Reading a nanobody's interface with a single-stranded DNA-binding protein

The nanobody covered a patch of beta strands and adjoining loops on the single-stranded DNA-binding protein of Faecalibacillus intestinalis, a surface mixing aromatic, polar and charged side chains. Nothing here was measured experimentally; all structures and binding effects were computed.

Target sequence: MLNKAFFLGRLTKDPELTKTEKGASRTRFNIAVQKDYVQDGESVDYIPIVCWNRLAESVNLYCYKGRMVQVEAHIQTRSYNDSQGQRKFVMDIIADKVTFLGSGKKDDSSMEENTTNLDVNENSYEIKEDDINF

Starting nanobody, the initial lead: DVQLQESGGGSVQAGGSLTLSCTASGLDVDNNVMGWYRQAPGKERELIATIIDEEYPSYKDSVQGRFIITRDNTGDNTKSTVTLQMNRLKPEDTAVYYCNTRDLWYGEETWGQGTRVTVSS

The two are predicted to dock like this:
């Protein structure tokens, strides 16, 4: 069955990598996404994204506050009971692929070109601005 | 656990300016969107502006270009101050203005008590 979501937006802050006790890497970050249609509401959506394993490590290594990214994700639902015992439902957005857009504002100049490809895994990669036709 | 303190309301003539302030404590600064809502008499509460971290503000169309939301997270990671600079005020901006926080991961919201803004012609 199909379960896909796609986002294009900018990181609101530098990502933070966390490792679980089993050694799995996790990075959580928020992106600001400008709405296509604004009639009487917010002009920006803030989207919380979860990355796992090598994708989490790549995002932590190459992403920074303000960097534009394209995220391909799927949705996972879960529930929990809050402190008042009420059941709450949450939709997690789990990244499957992240494309890094624009030039690396945080890199040293020696790292901004082809050398950055050595650490990028198969589910993430960098596209230079001149490769984007918007 | 999250506490909000609003200030800065008052009366002003049309064309004037006011600055609202809201200090939040007891929150996870990194994952909370802060913003301002307003409610005019007899109307539903409406969202005016939001901001996450110190950047990426979002505005309702009717205030775009007149209102400026900013956020200062330079305290510890549990306190944040959000400011709404309201310029070129119109009588239709008359309302009670509410500060709000929203946790992006758990969906928890907290509301301020409101501060009144009156704009006279």
């Amino acid at each position: 069955m199909l379960n896909k979501a796609f986002f294009l937006g900018r990181l609101t802050k530098d990502p933070e990598l966390t490792k679980t006790e089993k050694g799995a890497s996790r990075t959580r970050f928020n992106i600001a996404v400008q709405k296509d249609y604004v009639q009487d509401g917010e002009s920006v959506d803030y989207i919380p994204i979860v990355c796992w394993n090598r994708l989490a490590e790549s995002v932590n290594l190459y992403c920074y506050k303000g960097r534009m990214v394209q995220v391909e994700a799927h949705i996972q639902t879960r529930s929990y009971n809050d402190s008042q015992g009420q059941r709450k439902f949450v939709m997690d957005i789990i990244a499957d692929k992240v494309t890094f857009l624009g030039s690396g504002k945080k890199d040293d100049s020696s790292m901004e070109e082809n050398t950055t490809n050595l650490d990028v895994n198969e589910n993430s990669y960098e596209i230079k601005e001149d490769d984007i036709n918007f | 656990d999250v506490q909000l303190q609003e200030s800065g309301g008052g009366s002003v003539q049309a064309g004037g300016s006011l600055t609202l302030s809201c200090t939040a404590s007891g929150l996870d600064v990194d994952n909370n969107v802060m913003g301002w809502y307003r409610q005019a008499p007899g109307k539903e509460r409406e969202l005016i502006a939001t901001i996450i971290d110190e950047e990426y503000p979002s505005y309702k169309d009717s205030v775009q270009g007149r209102f400026i939301i900013t956020r200062d997270n330079t305290g510890d990671n549990t306190k944040s101050t959000v400011t709404l600079q309201m310029n070129r005020l119109k009588p239709e901006d008359t309302a009670v203005y509410y500060c709000n926080t929203r946790d992006l991961w758990y969906g928890e919201e907290t509301w301020g008590q409101g501060t009144r803004v009156t704009v006279s012609s």

Numbering is sequential along each chain, not an antibody scheme. Swaps were always in the binder, and each step was built on and compared with the current lead.

Step 1 swapped I to F at position 52 in CDR2, which was predicted to be deleterious. The isoleucine had rested against the target's T12, N30 and Y46. The variant could not be placed reliably, so a poor fit for the larger, rigid ring was only an inference.

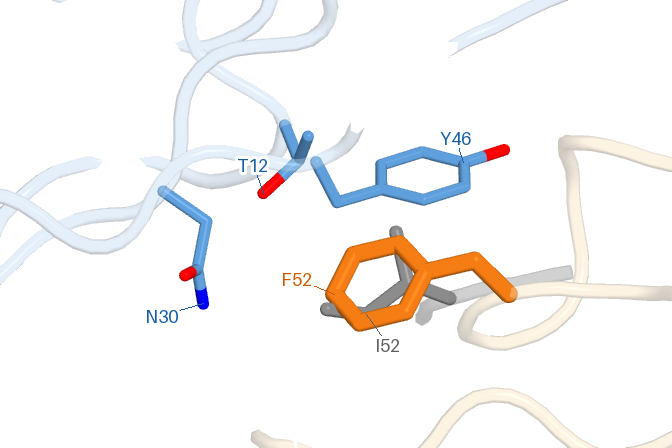
I to F at position 52 beside target T12, N30 and Y46, with the old side chain gray, the new one orange and target residues blue. Dashes in these pictures mark polar contacts in a single prediction; the description keeps to bonds found in a majority of the models.

Step 2 tried D to I at position 53 in CDR2, and predicted affinity was much lower. The aspartate had lain against the target's K13, and no dependable complex emerged without it. An acid plausibly suited that lysine better than a hydrocarbon did.

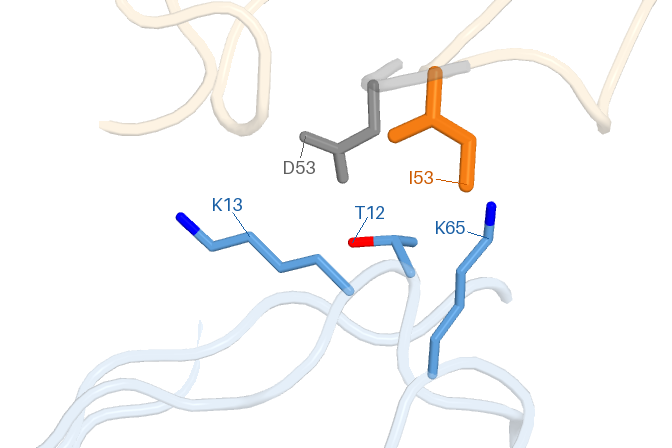
D to I at position 53, with target T12, K13 and K65.

Step 3 combined I to V at position 52, Y to F at 59 in CDR2 and E to R at 108 in CDR3, giving what was expected to be a far weaker binder. Valine shortened a packing side chain, Y59 had only grazed the target's G41 and S43, and E108 had sat near the like-charged target D82. Removing that possible repulsion was not enough, and the uncertain placement left the culprit unknown.

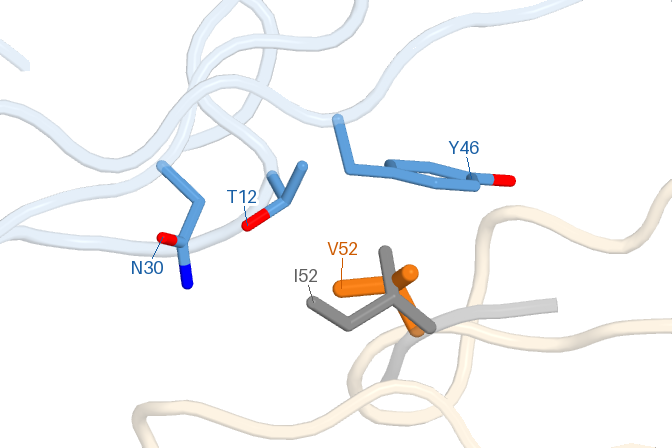
I to V at position 52, with target T12, N30 and Y46.

Step 4 paired Y to F at position 56 in CDR2 with R to G at 102 in CDR3, and was predicted to be strongly deleterious. Y56 had hydrogen-bonded to the backbone of target L11 and G66 while touching L11, T12 and A32; R102 had formed a salt bridge with target E42. Losing either the hydroxyl or the charge could explain the result, though the variant's position was unresolved.

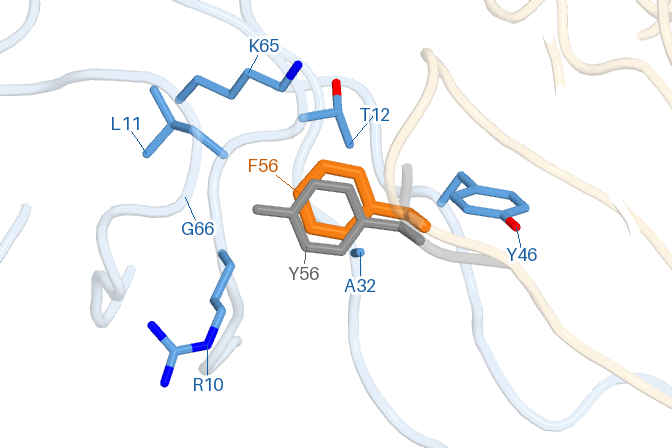
Y to F at position 56, laid onto the earlier design's pose, with target R10, L11, T12, A32, Y46, K65 and G66.

In step 5, I to V at position 52 came with Y to D at 56, and predicted affinity fell sharply. No trustworthy arrangement was found. Both swaps removed nonpolar surface beside the target's T12, a plausible cost that could not be divided between them.

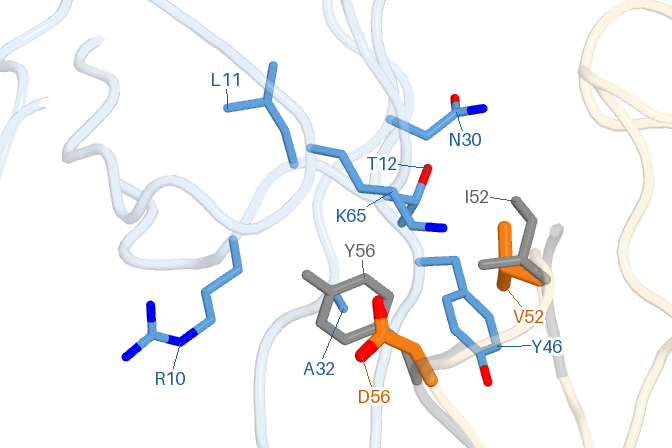
Y to D at position 56 and I to V at 52, laid onto the earlier design's pose, with target R10, L11, T12, N30, A32, Y46 and K65.

Step 6 made N to D at position 31 in CDR1, I to L at 52 and Y to E at 106 in CDR3. The set was predicted to be beneficial and became the current lead. D31 hydrogen-bonded to target N30, which the asparagine had merely brushed. L52 kept the packing against target T12 and Y46 but not N30, and E106 gave up the tyrosine's contacts with target Y80. Elsewhere, binder Y59 gained a backbone hydrogen bond with target G41, binder E46 lost its close approach to the like-charged target D40, and binder E55 lost its salt bridge with target K65. No single swap could take the credit.

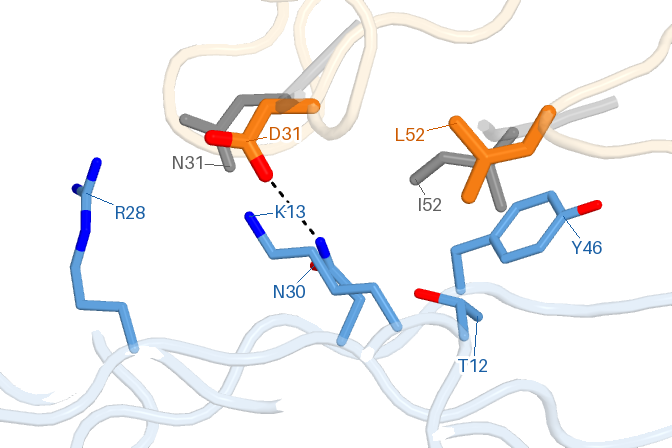
I to L at position 52 and N to D at 31, with target T12, K13, R28, N30 and Y46.

Step 7 swapped S to D at position 58 in CDR2. Predicted affinity was higher, and this became the current lead. Aspartate kept the serine's hydrogen bonds to target S43 and its backbone, and extended the packing from E42 to G41 and S43. Since this target loop was itself acidic, fit seemed a likelier reason than charge. Meanwhile, binder D31 left target N30 and took over the K13 salt bridge from binder D30.

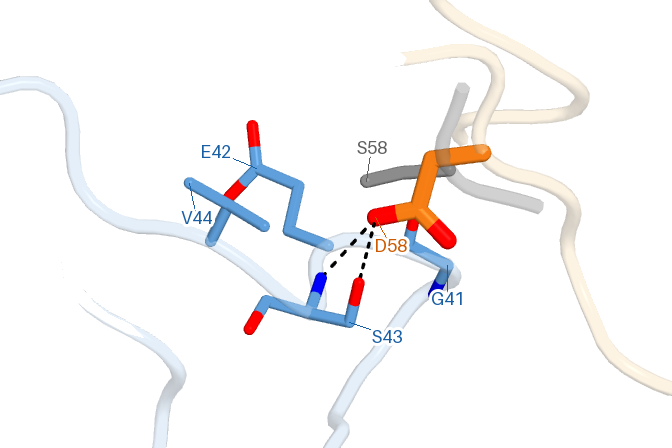
S to D at position 58, with target G41, E42, S43 and V44.

Step 8 brought L to F at position 52, D to P at 58 and Y to D at 59, and the variant was expected to be a much weaker binder. F52 still met target T12 and Y46, and D59 settled against target G41, but P58 lost all steady contact. Proline has neither a polar side chain nor a backbone NH, making the lost bonds to target S43 a reasonable, if unisolated, suspect.

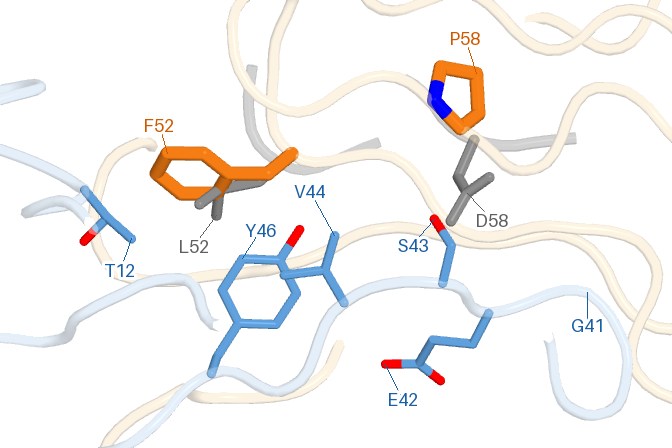
D to P at position 58 and L to F at 52, with target T12, G41, E42, S43, V44 and Y46.

Step 9 tried D to G at position 30 in CDR1, D back to S at 58 and W to F at 105 in CDR3, with lower predicted affinity. G30 only skimmed target K13, where the aspartate had packed, and S58 no longer hydrogen-bonded to the loop. F105 kept the tryptophan's contacts with target R28, F29 and P48 and added N30 and V50. New salt bridges to target R28 and K65 did not compensate. Undoing step 7 probably contributed.

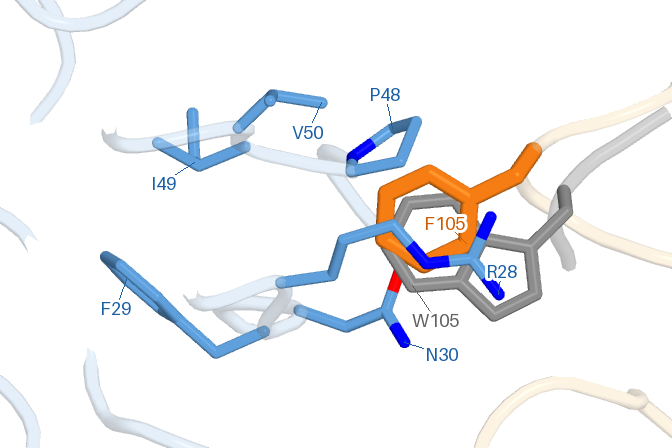
W to F at position 105, with target R28, F29, N30, P48, I49 and V50.

Step 10, Y to N at position 59, was predicted to be neutral and was not kept. The tyrosine had hardly reached target G41, and asparagine made no lasting contact, so the ring appeared dispensable. Gains elsewhere, including a renewed salt bridge from binder R102 to target E42, brought no clear advantage.

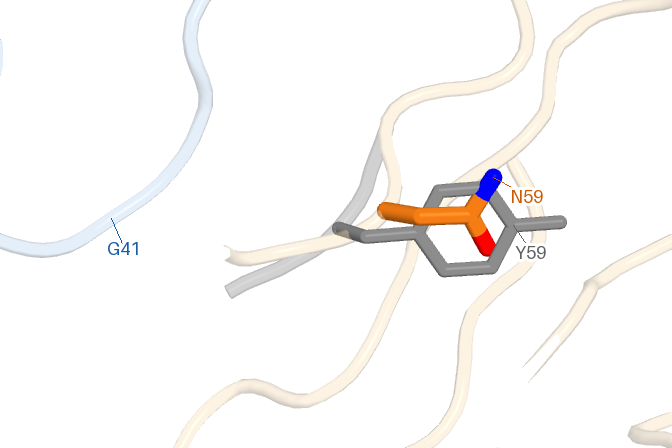
Y to N at position 59, with target G41.

Step 11 combined D to E at position 31, D to Y at 58 and W to E at 105, and predicted affinity was far lower. The swaps lengthened the acid paired with target K13, put a bulky ring at the S43 loop, and replaced the aromatic covering target R28, F29 and P48 with a charge. Without a credible complex, any of them could have been responsible.

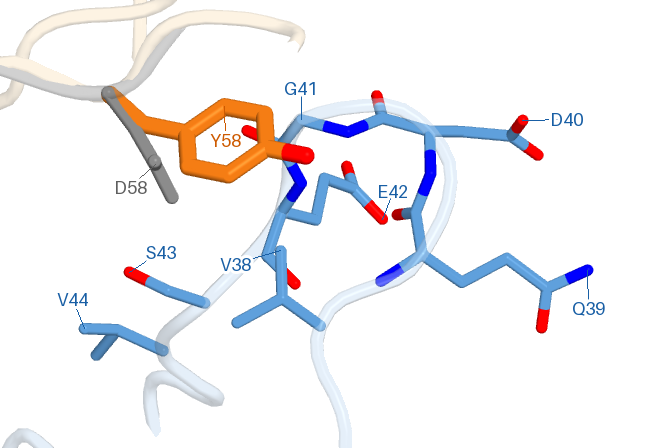
D to Y at position 58, laid onto the earlier design's pose, with target V38, Q39, D40, G41, E42, S43 and V44.

Step 12 swapped V to D at position 33 in CDR1 and L to F at 104 in CDR3, a pair predicted to be highly deleterious. Both original residues had leaned on the target's Y46, with L104 also touching N30. Burying a charge or crowding that ring could have been costly, but the variant's placement was too uncertain to tell.

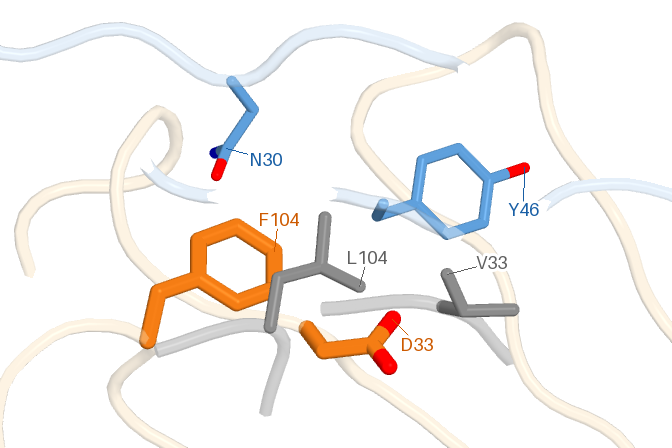
L to F at position 104 and V to D at 33, with target N30 and Y46.

Step 13, Y to L at position 59 with R to I at 102, was expected to give a far weaker binder. In the current lead these residues only grazed target G41 and Y46, respectively, and the variant had no reliable placement, so contacts did not explain the drop.

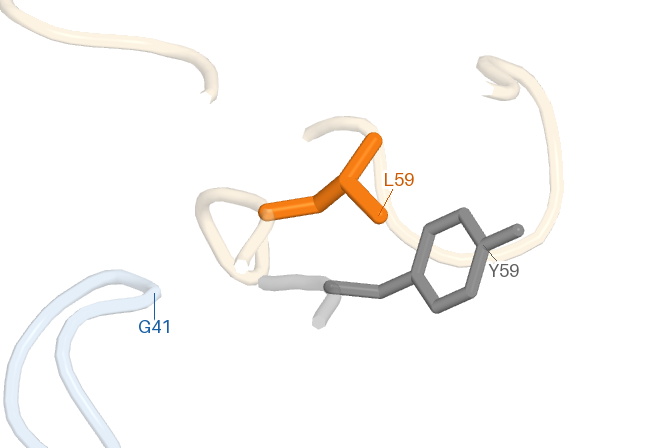
Y to L at position 59, with target G41.

Step 14 joined D to N at position 31, Y to W at 56 and R to S at 102, and predicted affinity dropped steeply. The swaps removed the charge paired with target K13, enlarged the ring lying against target A32 and Y46, and again discarded the arginine. No convincing complex was available to separate these effects.

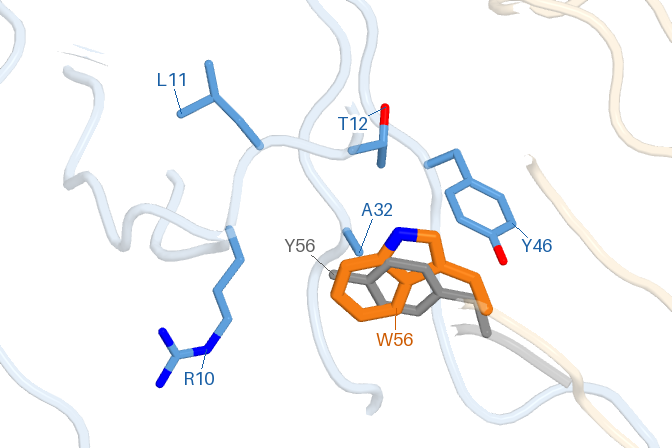
Y to W at position 56, with target R10, L11, T12, A32 and Y46.

Step 15 made D to G at position 30 and P to I at 57 in CDR2, which was predicted to be beneficial and became the current lead. G30 largely withdrew from target K13, and position 57 made no steady contact before or after. However, binder D28 gained a salt bridge with K13, while binder T50 and R102 engaged target E42 as binder L47 left it. Replacing proline and adding glycine may have let the loops settle differently, though neither swap was isolated.

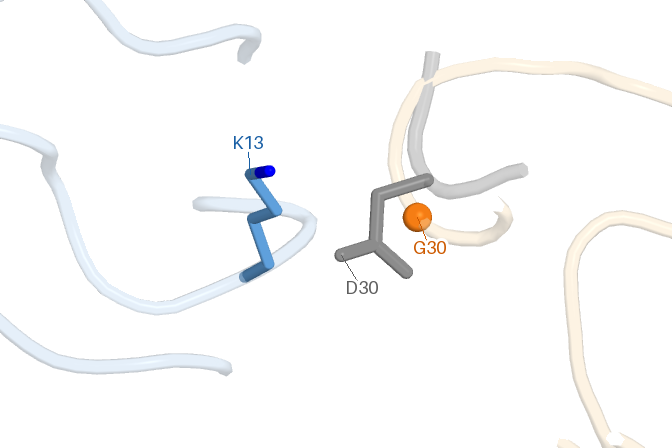
D to G at position 30, with target K13.

That design was the overall best, with a confidently modelled interface and far higher predicted affinity than the start. It carried G30, D31, L52, I57, D58 and E106, the last now hydrogen-bonded to target Y80.

Final sequence: DVQLQESGGGSVQAGGSLTLSCTASGLDVGDNVMGWYRQAPGKERELIATILDEEYIDYKDSVQGRFIITRDNTGDNTKSTVTLQMNRLKPEDTAVYYCNTRDLWEGEETWGQGTRVTVSS

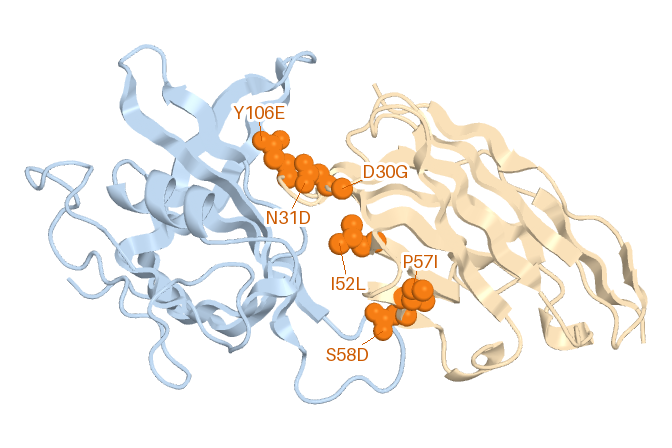
The final complex, with the target pale blue, the binder pale orange and side chains differing from the start as orange spheres.

For this target, the predictions favored aliphatic side chains at binder positions 33, 52 and 104 around the target's Y46, a tyrosine at 56 against T12, A32 and Y46, and a tryptophan at 105 over R28, F29 and P48. They favored acids facing the target's lysines, with binder D28 and D31 at K13 and binder D53 at K65. Along the target's acidic loop, they favored binder D58 hydrogen-bonding to S43, with binder K60 and R102 pairing with D40 and E42.

The clearest swaps to avoid were phenylalanine at 52 and isoleucine at 53, each predicted to be deleterious alone. Replacing Y56 or R102, putting proline or tyrosine at 58, and placing acids at 33 or 105 also fared badly in the predictions, but only alongside other swaps, so those warnings were less certain.